Interviewer: The target is a phospholipase C/D domain-containing protein from Bacillota: MPGYILHLTAAQMFLKTQKGQEFLKTKQDKNDFLIGNLLPDTTKIKARSHFRDPKYHDRMIEYPETSWFIKKYKHLLSNSSVVGYLFHLYIDRRFFKYYMPRIVEFRNAQDEREERRDMVKDVLLKRTGQRLSKQDFFSEKYYYGDYTKMNMYLVNRYQIPTTLDPNISNIGIKEVDYEDVKQVLKELKTYLKVPEDAVKNVRVFDVEDLLFFLENAVNEFKI

The starting design is a 92-residue minibinder: GSKDEKKIKKFIKELKKLLEKGDVKDVKKIIKLMKKLIKIVEKHGPGNLKEDLMDLLLYFVDYKNILEDKLEKKDRKEIVKLIKELYKVVKQ

Predicted starting complex, target first:
């Protein structure tokens, strides 16, 4: 699931649950959890930071193996930034494994369902029946643009904090450099320069369906 | 560990360094070292290094993905083959 703001949306949903309130009690705990949700995307070494199964490296859809992260860092799961990291991976897994197949189909040159990235020619939007080239779907005109168009709407709707304290200690996570979050926080300010009503112009997502999916995924998260 | 386990650890360390650097000029060296590593792991087994080898495999996948447009077609095919081979010997 691309988009820092959408990850922070899911994280904010969790912070408002009873489980989130019980686990993340202090202002610092909440800050560190939200920073943790940004960490997996701070590096361009995405397969490693997202604990993706290399068996599927050539697939169009990849998602985290959250059990691998838990096995590696079980001893650190009392730390709010580590739980934030895990939560990001969990949401990515739910989104790519369960939600993406509900909204799109990837098709090859023979118009058959296709899983291999290099064999996909077209993307079928299941809600509308619209058929897009792979290049058009993965562009600012469609899939990536939808995340941008949602940003300000999500910040306002979920009261997403736009200032966070990046000066937190890494207690043993090896896949990312915590200092890289400082640059991400600077970039987040630019993502807020989209009008709130740009959300009406999304082309791929049904925004309320997406948010309902995320709320259900959040409620099923177990630490 | 054993002499072979120490050798596997040294290959992993050197390969991670090259893969993290992400220089397309190192691709022939990376392929050569990966082939040597796979042969040792096939013969000895992964032992206590399963997690280290899976982590290395993820560096290798990221190297391929980041440099996809810069890699020659023959080198990309060889990298894909080596990813599959290493995965098999680690997971069996």
């Amino acid at each position: 699931m691309p988009g820092y703001i959408l990850h922070l949306t899911a994280a904010q949903m969790f912070l408002k649950t009873q489980k989130g309130q019980e686990f993340l009690k202090t202002k610092q705990d909440k800050n560190d959890f939200l920073i943790g949700n940004l960490l997996p995307d701070t590096t361009k070494i995405k397969a490693r930071s997202h604990f993706r199964d290399p068996k599927y490296h050539d697939r169009m859809i990849e998602y985290p193996e959250t059990s691998w992260f838990i096995k590696k860092y079980k001893h650190l799961l009392s730390n709010s930034s580590v739980v934030g990291y895990l939560f990001h991976l969990y949401i990515d897994r739910r989104f790519f494994k369960y939600y993406m197949p509900r909204i799109v189909e990837f098709r090859n040159a023979q118009d058959e369902r296709e899983e291999r990235r290099d064999m996909v020619k077209d993307v079928l939007l299941k809600r509308t029946g619209q058929r897009l080239s792979k290049q058009d779907f993965f562009s600012e005109k469609y899939y990536y643009g939808d995340y941008t168009k949602m940003n300000m709407y999500l910040v306002n709707r979920y009261q997403i904090p736009t200032t966070l304290d990046p000066n937190i200690s890494n207690i043993g996570i090896k896949e990312v450099d915590y200092e890289d979050v400082k640059q991400v926080l600077k970039e987040l300010k630019t993502y807020l320069k989209v009008p709130e009503d740009a959300v009406k112009n999304v082309r791929v997502f049904d925004v309320e369906d997406l948010l309902f999916f995320l709320e259900n995924a959040v409620n099923e998260f177990k630490i | 560990g054993s002499k072979d386990e120490k050798k596997i650890k040294k290959f992993i360390k050197e390969l991670k360094k090259l893969l993290e650097k992400g220089d397309v000029k190192d691709v022939k060296k990376i392929i050569k070292l990966m082939k040597k590593l796979i042969k040792i792991v096939e013969k000895h087994g992964p032992g206590n290094l399963k997690e280290d080898l899976m982590d290395l495999l993820l560096y290798f996948v990221d190297y391929k993905n980041i440099l996809e447009d810069k890699l020659e077609k023959k080198d990309r095919k060889e990298i894909v083959k080596l990813i599959k081979e290493l995965y098999k010997v680690v997971k069996q």

What is the site like?

Designer: It includes target helix residues K46, A47, R48, W68, K72, R117, D118 and K134, and loop residues K44, I45, D53, P54, K55, H57, D58 and E62. Every structure and binding effect here is computed rather than measured. The starting binder has no reliable placement on the target.

Interviewer: The first step makes two binder mutations, E20->L and I83->H. Do they weaken or strengthen predicted binding?

Designer: They weaken it. Helix 1 loses a charge and helix 4 trades a hydrophobic side chain for a polar ring. Neither version docks convincingly, so contacts offer no explanation. The start remains the parent sequence, the best design so far, which only an improvement replaces.

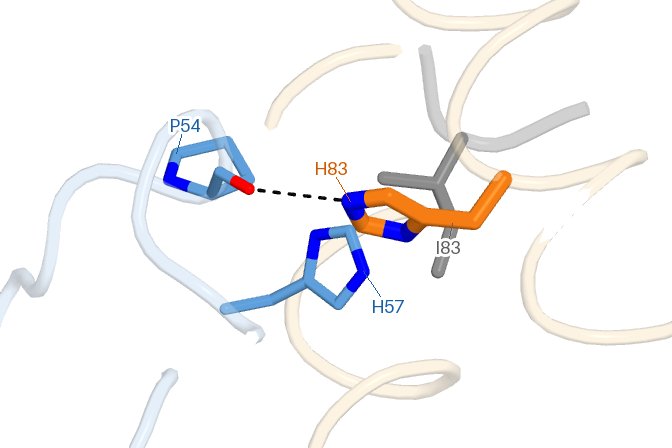
Binder mutation I83->H, with the old side chain gray, the new one orange, and target P54 and H57 blue. In every panel, a dashed line is a polar contact in that particular model; the text goes by what most predictions agree on, which may be fewer bonds.

Interviewer: Is K64->R enhancing, neutral or detrimental for modelled affinity?

Designer: Detrimental. Arginine keeps the positive charge at this helix 3 position but has a broader tip. Without a dependable pose, I can't say why that hurts.

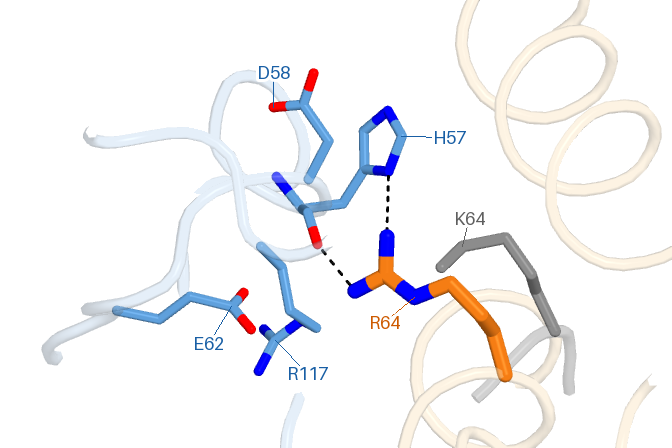
Binder mutation K64->R, with target H57, D58, E62 and R117.

Interviewer: True or false: Y59->Q with I83->N changes predicted binding very little.

Designer: False; it deteriorates. Polar amides replace an aromatic ring in helix 3 and a hydrophobic side chain in helix 4. Placement stays uncertain, and neither mutation can be blamed alone.

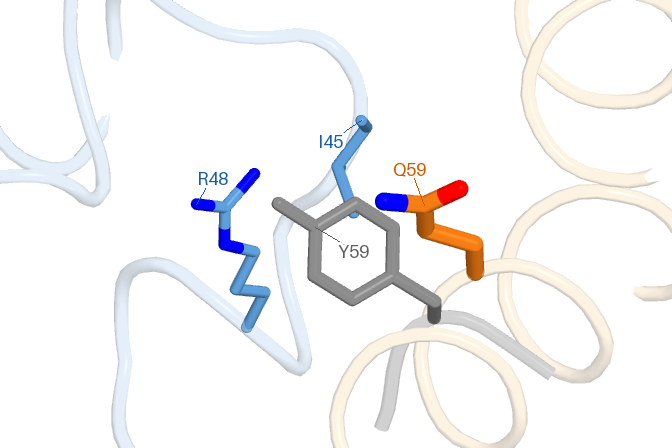
Binder mutation Y59->Q, with target I45 and R48.

Interviewer: Does Y87->K weaken or strengthen binding?

Designer: It is predicted to weaken it. A flexible, charged chain replaces a ring in helix 4, again with no trustworthy contacts to interpret. The parent sequence is still the start.

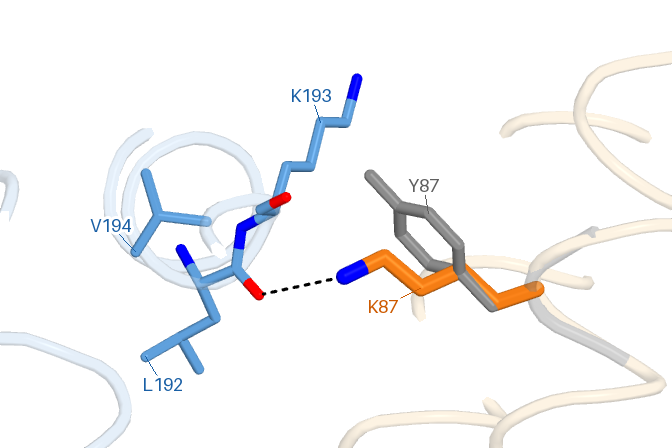
Binder mutation Y87->K, with the old binder laid onto the new pose and target L192, K193 and V194.

Interviewer: How would you classify N65->H together with K77->R?

Designer: As enhancing predicted affinity, so both carry forward. The binder now has a credible pose, in which its H65, in helix 3, hydrogen-bonds to target E62. Binder R77, in helix 4, makes no consistent contact. The histidine may help fix the orientation, though this step doesn't separate the two mutations.

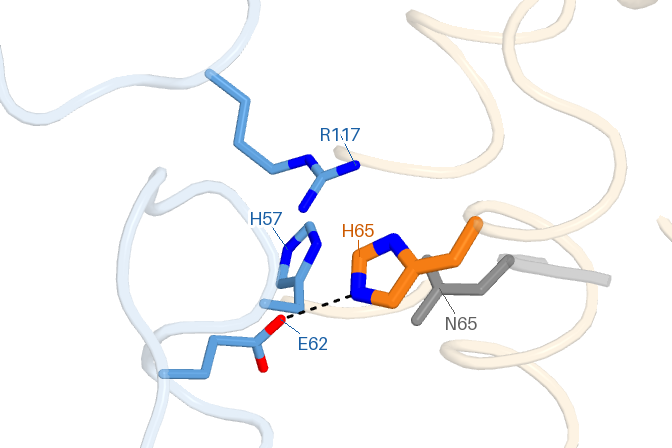
Binder mutation N65->H, with target H57, E62 and R117.

Interviewer: True or false: against this new parent sequence, K64->F makes little difference.

Designer: False; modelled binding deteriorates. Binder K64 lies against target H57, close to the like charge of target R117. Phenylalanine removes that repulsion, yet the pose becomes uncertain. Since arginine also fared worse, I infer that the position suits lysine's slender shape.

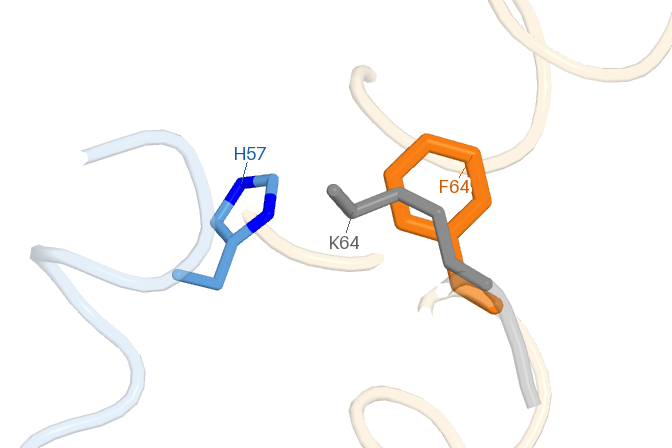
Binder mutation K64->F, with target H57.

Interviewer: Does L58->A weaken or strengthen the interaction?

Designer: It strengthens it in the prediction, and is kept. The leucine, in helix 3, rests against target A47, R48 and P54. Alanine retains the first two contacts, and binder M54 now meets target W68. A smaller side chain may let the helix settle more favorably.

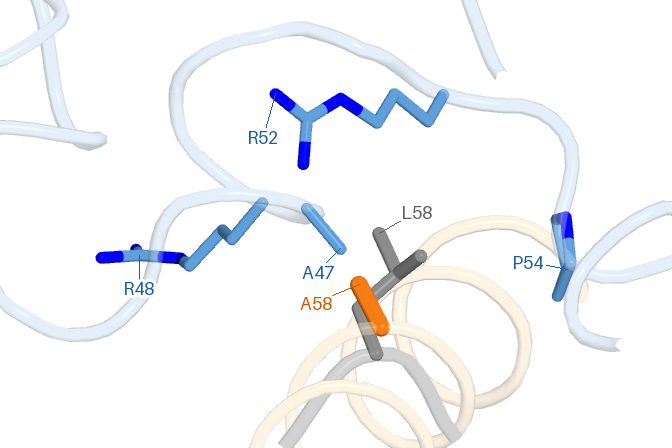
Binder mutation L58->A, with target A47, R48, R52 and P54.

Interviewer: Is D55->S enhancing, neutral or detrimental?

Designer: Strongly detrimental to predicted affinity. Binder D55, in helix 3, sits against target R48 and forms a salt bridge with it. Serine is shorter and uncharged, and the binder no longer docks reliably, which suggests that the charge pair is an anchor.

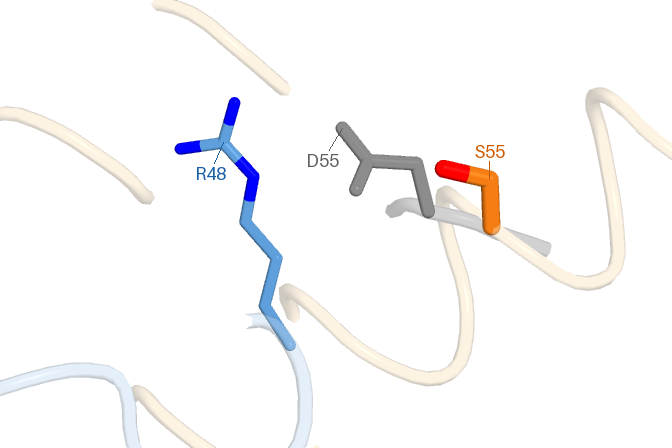
Binder mutation D55->S, with target R48.

Interviewer: True or false: R76->Y with V89->L leaves binding about the same.

Designer: False; predicted binding improves, and both helix 4 mutations stay. Binder R76 has no lasting target contact, whereas Y76 leans on target D118. Position 89 makes none either way. Elsewhere, binder K64 gains a hydrogen bond to the backbone of target H57, and binder E68 a salt bridge with target R117. The benefit may therefore be partly indirect, and belongs to the pair.

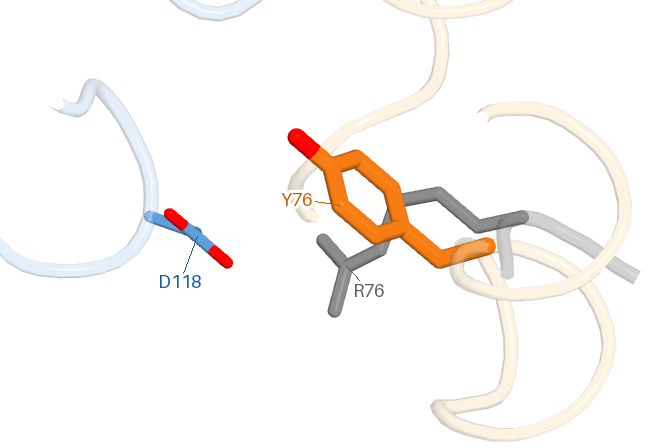
Binder mutation R76->Y, with target D118.

Interviewer: Does Y59->R weaken or strengthen binding?

Designer: It greatly weakens modelled binding. Both side chains touch target I45, but arginine brings a positive charge near target R48. Binder E51 also ends up near target E175, another like-charged pair. Repulsion probably outweighs the retained packing.

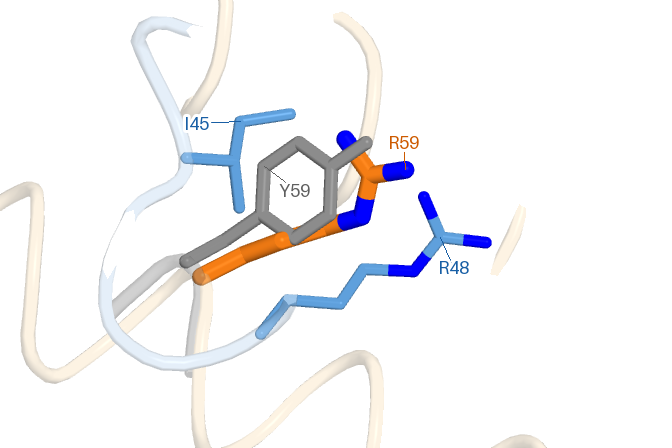
Binder mutation Y59->R, with target I45 and R48.

Interviewer: How do you classify V80->M with Y87->D?

Designer: As highly detrimental in the prediction. In the parent sequence, helix 4 places V80 against target H57, while binder Y87 hydrogen-bonds to target D53 and lies on P54 and K55. The variant has no dependable pose. Aspartate lacks the ring and could repel target D53, and methionine might crowd the loop, but their effects can't be separated.

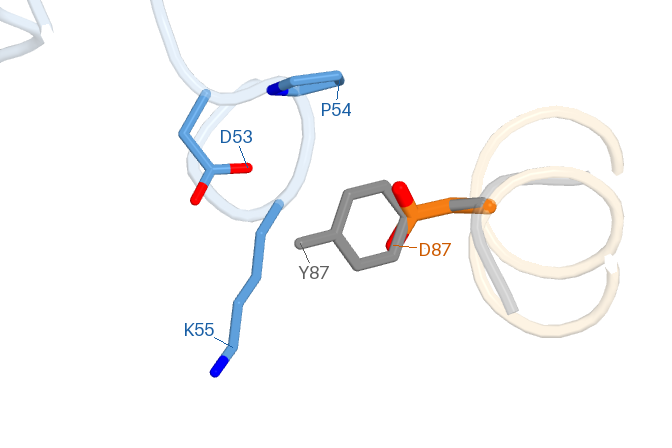
Binder mutation Y87->D, laid onto the earlier design's pose, with target D53, P54 and K55.

Interviewer: True or false: V61->F has little effect.

Designer: False; predicted binding deteriorates sharply. Binder V61, in helix 3, nestles against target H57, and with phenylalanine the placement becomes unreliable. Both are hydrophobic, so the likely problem is a ring too large for the space.

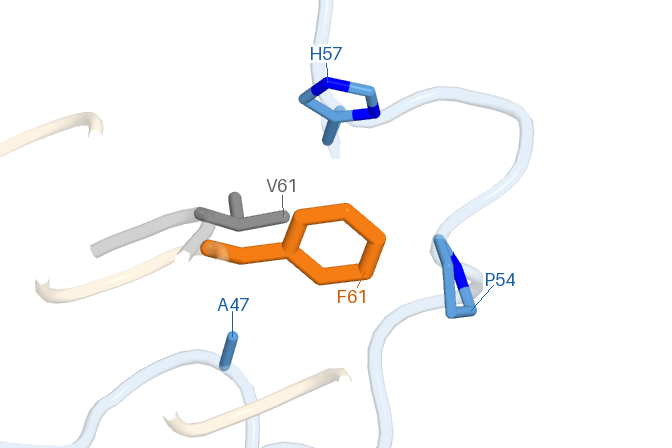
Binder mutation V61->F, with target A47, P54 and H57.

Interviewer: Does the reversal A58->L weaken or strengthen binding?

Designer: It weakens computed binding, so alanine stays. Leucine regains its contact with target P54, but binder M54 leaves target W68 and binder Y87 loses its hydrogen bond to target D53. Both directions of the swap suggest that bulk here costs better contacts elsewhere.

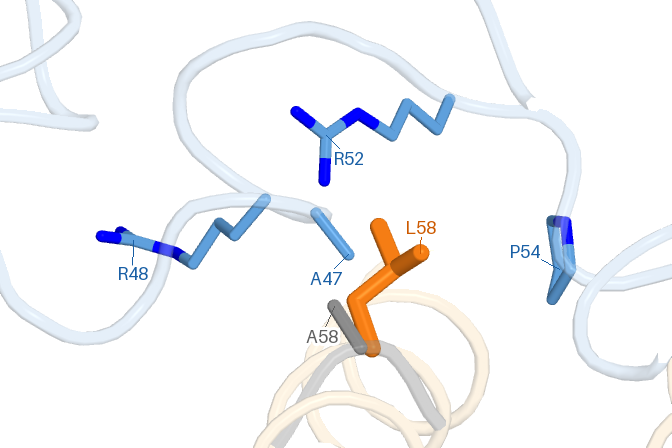
Binder mutation A58->L, with target A47, R48, R52 and P54.

Interviewer: Is V24->P with V80->S enhancing, neutral or detrimental?

Designer: Enhancing for predicted affinity, and both join the parent sequence. Binder position 24, in helix 2, has no regular target contact before or after. Where binder V80 presses on target H57, serine only grazes H57 and D58. Binder K64 trades its packing against target H57 for another hydrogen bond to it, gains a salt bridge with target D58, and is no longer close to target R117. Binder H65 loses its hydrogen bond to target E62. Serine may give the lysine room to rearrange, though the proline could also contribute.

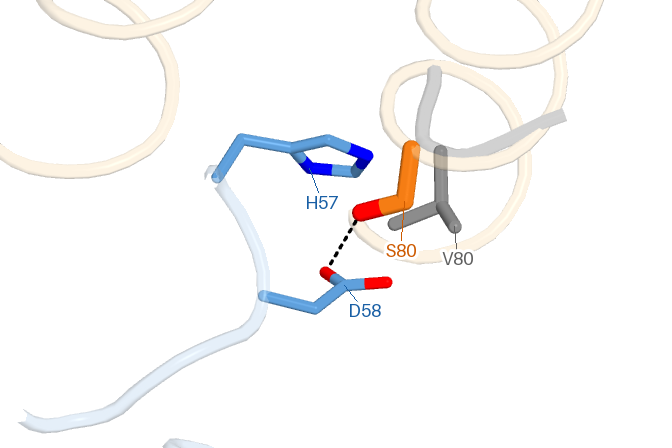
Binder mutation V80->S, with target H57 and D58.

Interviewer: True or false: D62->P with Y87->H changes binding very little.

Designer: False; it is predicted to deteriorate severely. Binder D62, in helix 3, fits against target I45, K46 and A47 and hydrogen-bonds to the backbone of the last two. Proline's side chain can't make those bonds and tends to distort helices. Histidine at binder position 87 may not reach target D53 as tyrosine does. Either could explain why the variant lacks a clear pose.

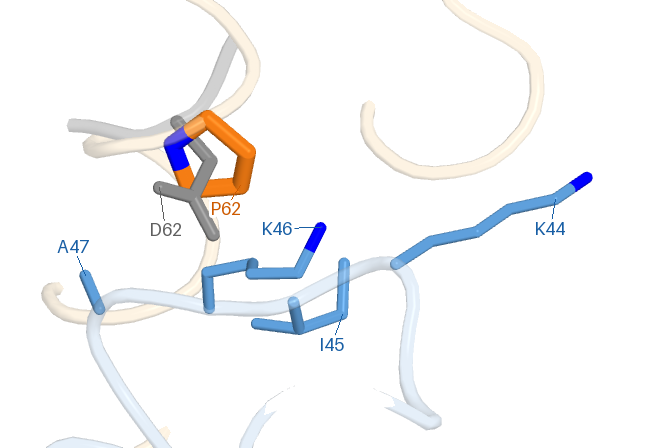
Binder mutation D62->P, laid onto the earlier design's pose, with target K44, I45, K46 and A47.

Interviewer: Does D62->E weaken or strengthen binding?

Designer: It strengthens modelled binding and carries forward. Glutamate keeps the hydrogen bonds to the backbone of target K46 and A47, and still lies against I45 and K46. The packing on target A47 goes, as does the salt bridge from binder K64 to target D58. The longer chain may reach the backbone with less strain, but the contacts alone don't explain the gain.

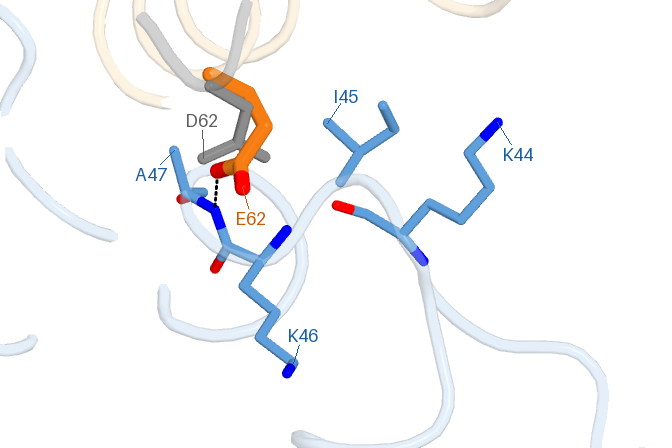
Binder mutation D62->E, with target K44, I45, K46 and A47.

Interviewer: How would you classify D4->S with K88->D?

Designer: As very detrimental to predicted affinity, so neither is kept. These binder positions, in helices 1 and 4, have no persistent target contact in either version. Both mutations alter charge, but the contacts don't account for the loss.

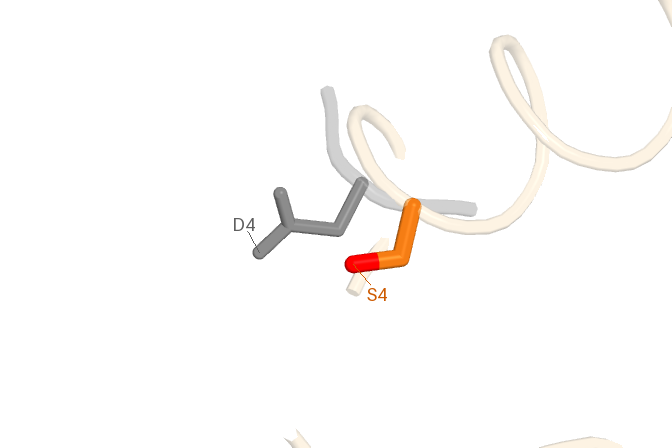
Binder mutation D4->S, with the old binder laid onto the new pose and no target residue close enough to draw.

Interviewer: Which design comes out best overall?

Designer: The parent sequence after D62->E: GSKDEKKIKKFIKELKKLLEKGDPKDVKKIIKLMKKLIKIVEKHGPGNLKEDLMDLLAYFVEYKHILEDKLEKKDYREISKLIKELYKLVKQ

It carries V24->P, L58->A, D62->E, N65->H, R76->Y, K77->R, V80->S and V89->L. It is predicted to bind far better than the start, with a confidently modelled interface.

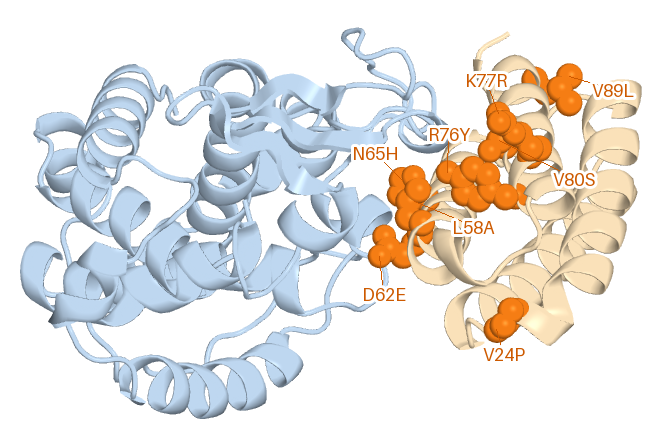
The final complex, with the target pale blue, the binder pale orange, and side chains that differ from the start as orange spheres.

Interviewer: So what does this target want from a binder?

Designer: The predictions favor an interface carried by helix 3, with acidic side chains facing the target's basic ones. Binder D55 pairs with target R48, binder E51 with target K72, and binder E68 with target R117 and K134, though only the first pairing is probed by a mutation. At binder position 62, they prefer glutamate to aspartate for holding the backbone of target K46 and A47.

In the middle of the helix, they favor compact nonpolar side chains, alanine at 58 and valine at 61, with binder M54 reaching target W68 and binder Y59 lying against target I45 and R48. Binder K64 and H65 supply hydrogen bonds to target H57. From helix 4, binder I83 rests on that same histidine, and binder Y87 offers a ring to target P54 and K55 and a hydrogen bond to D53. Serine at binder position 80 and tyrosine at 76 are favored only as members of paired mutations.

The predictions argue against extra bulk at binder positions 58, 61 and 64, a positive charge at 59, and losing the acid at 55. Proline at 62 and replacing the tyrosine at 87 also look risky, on less direct evidence.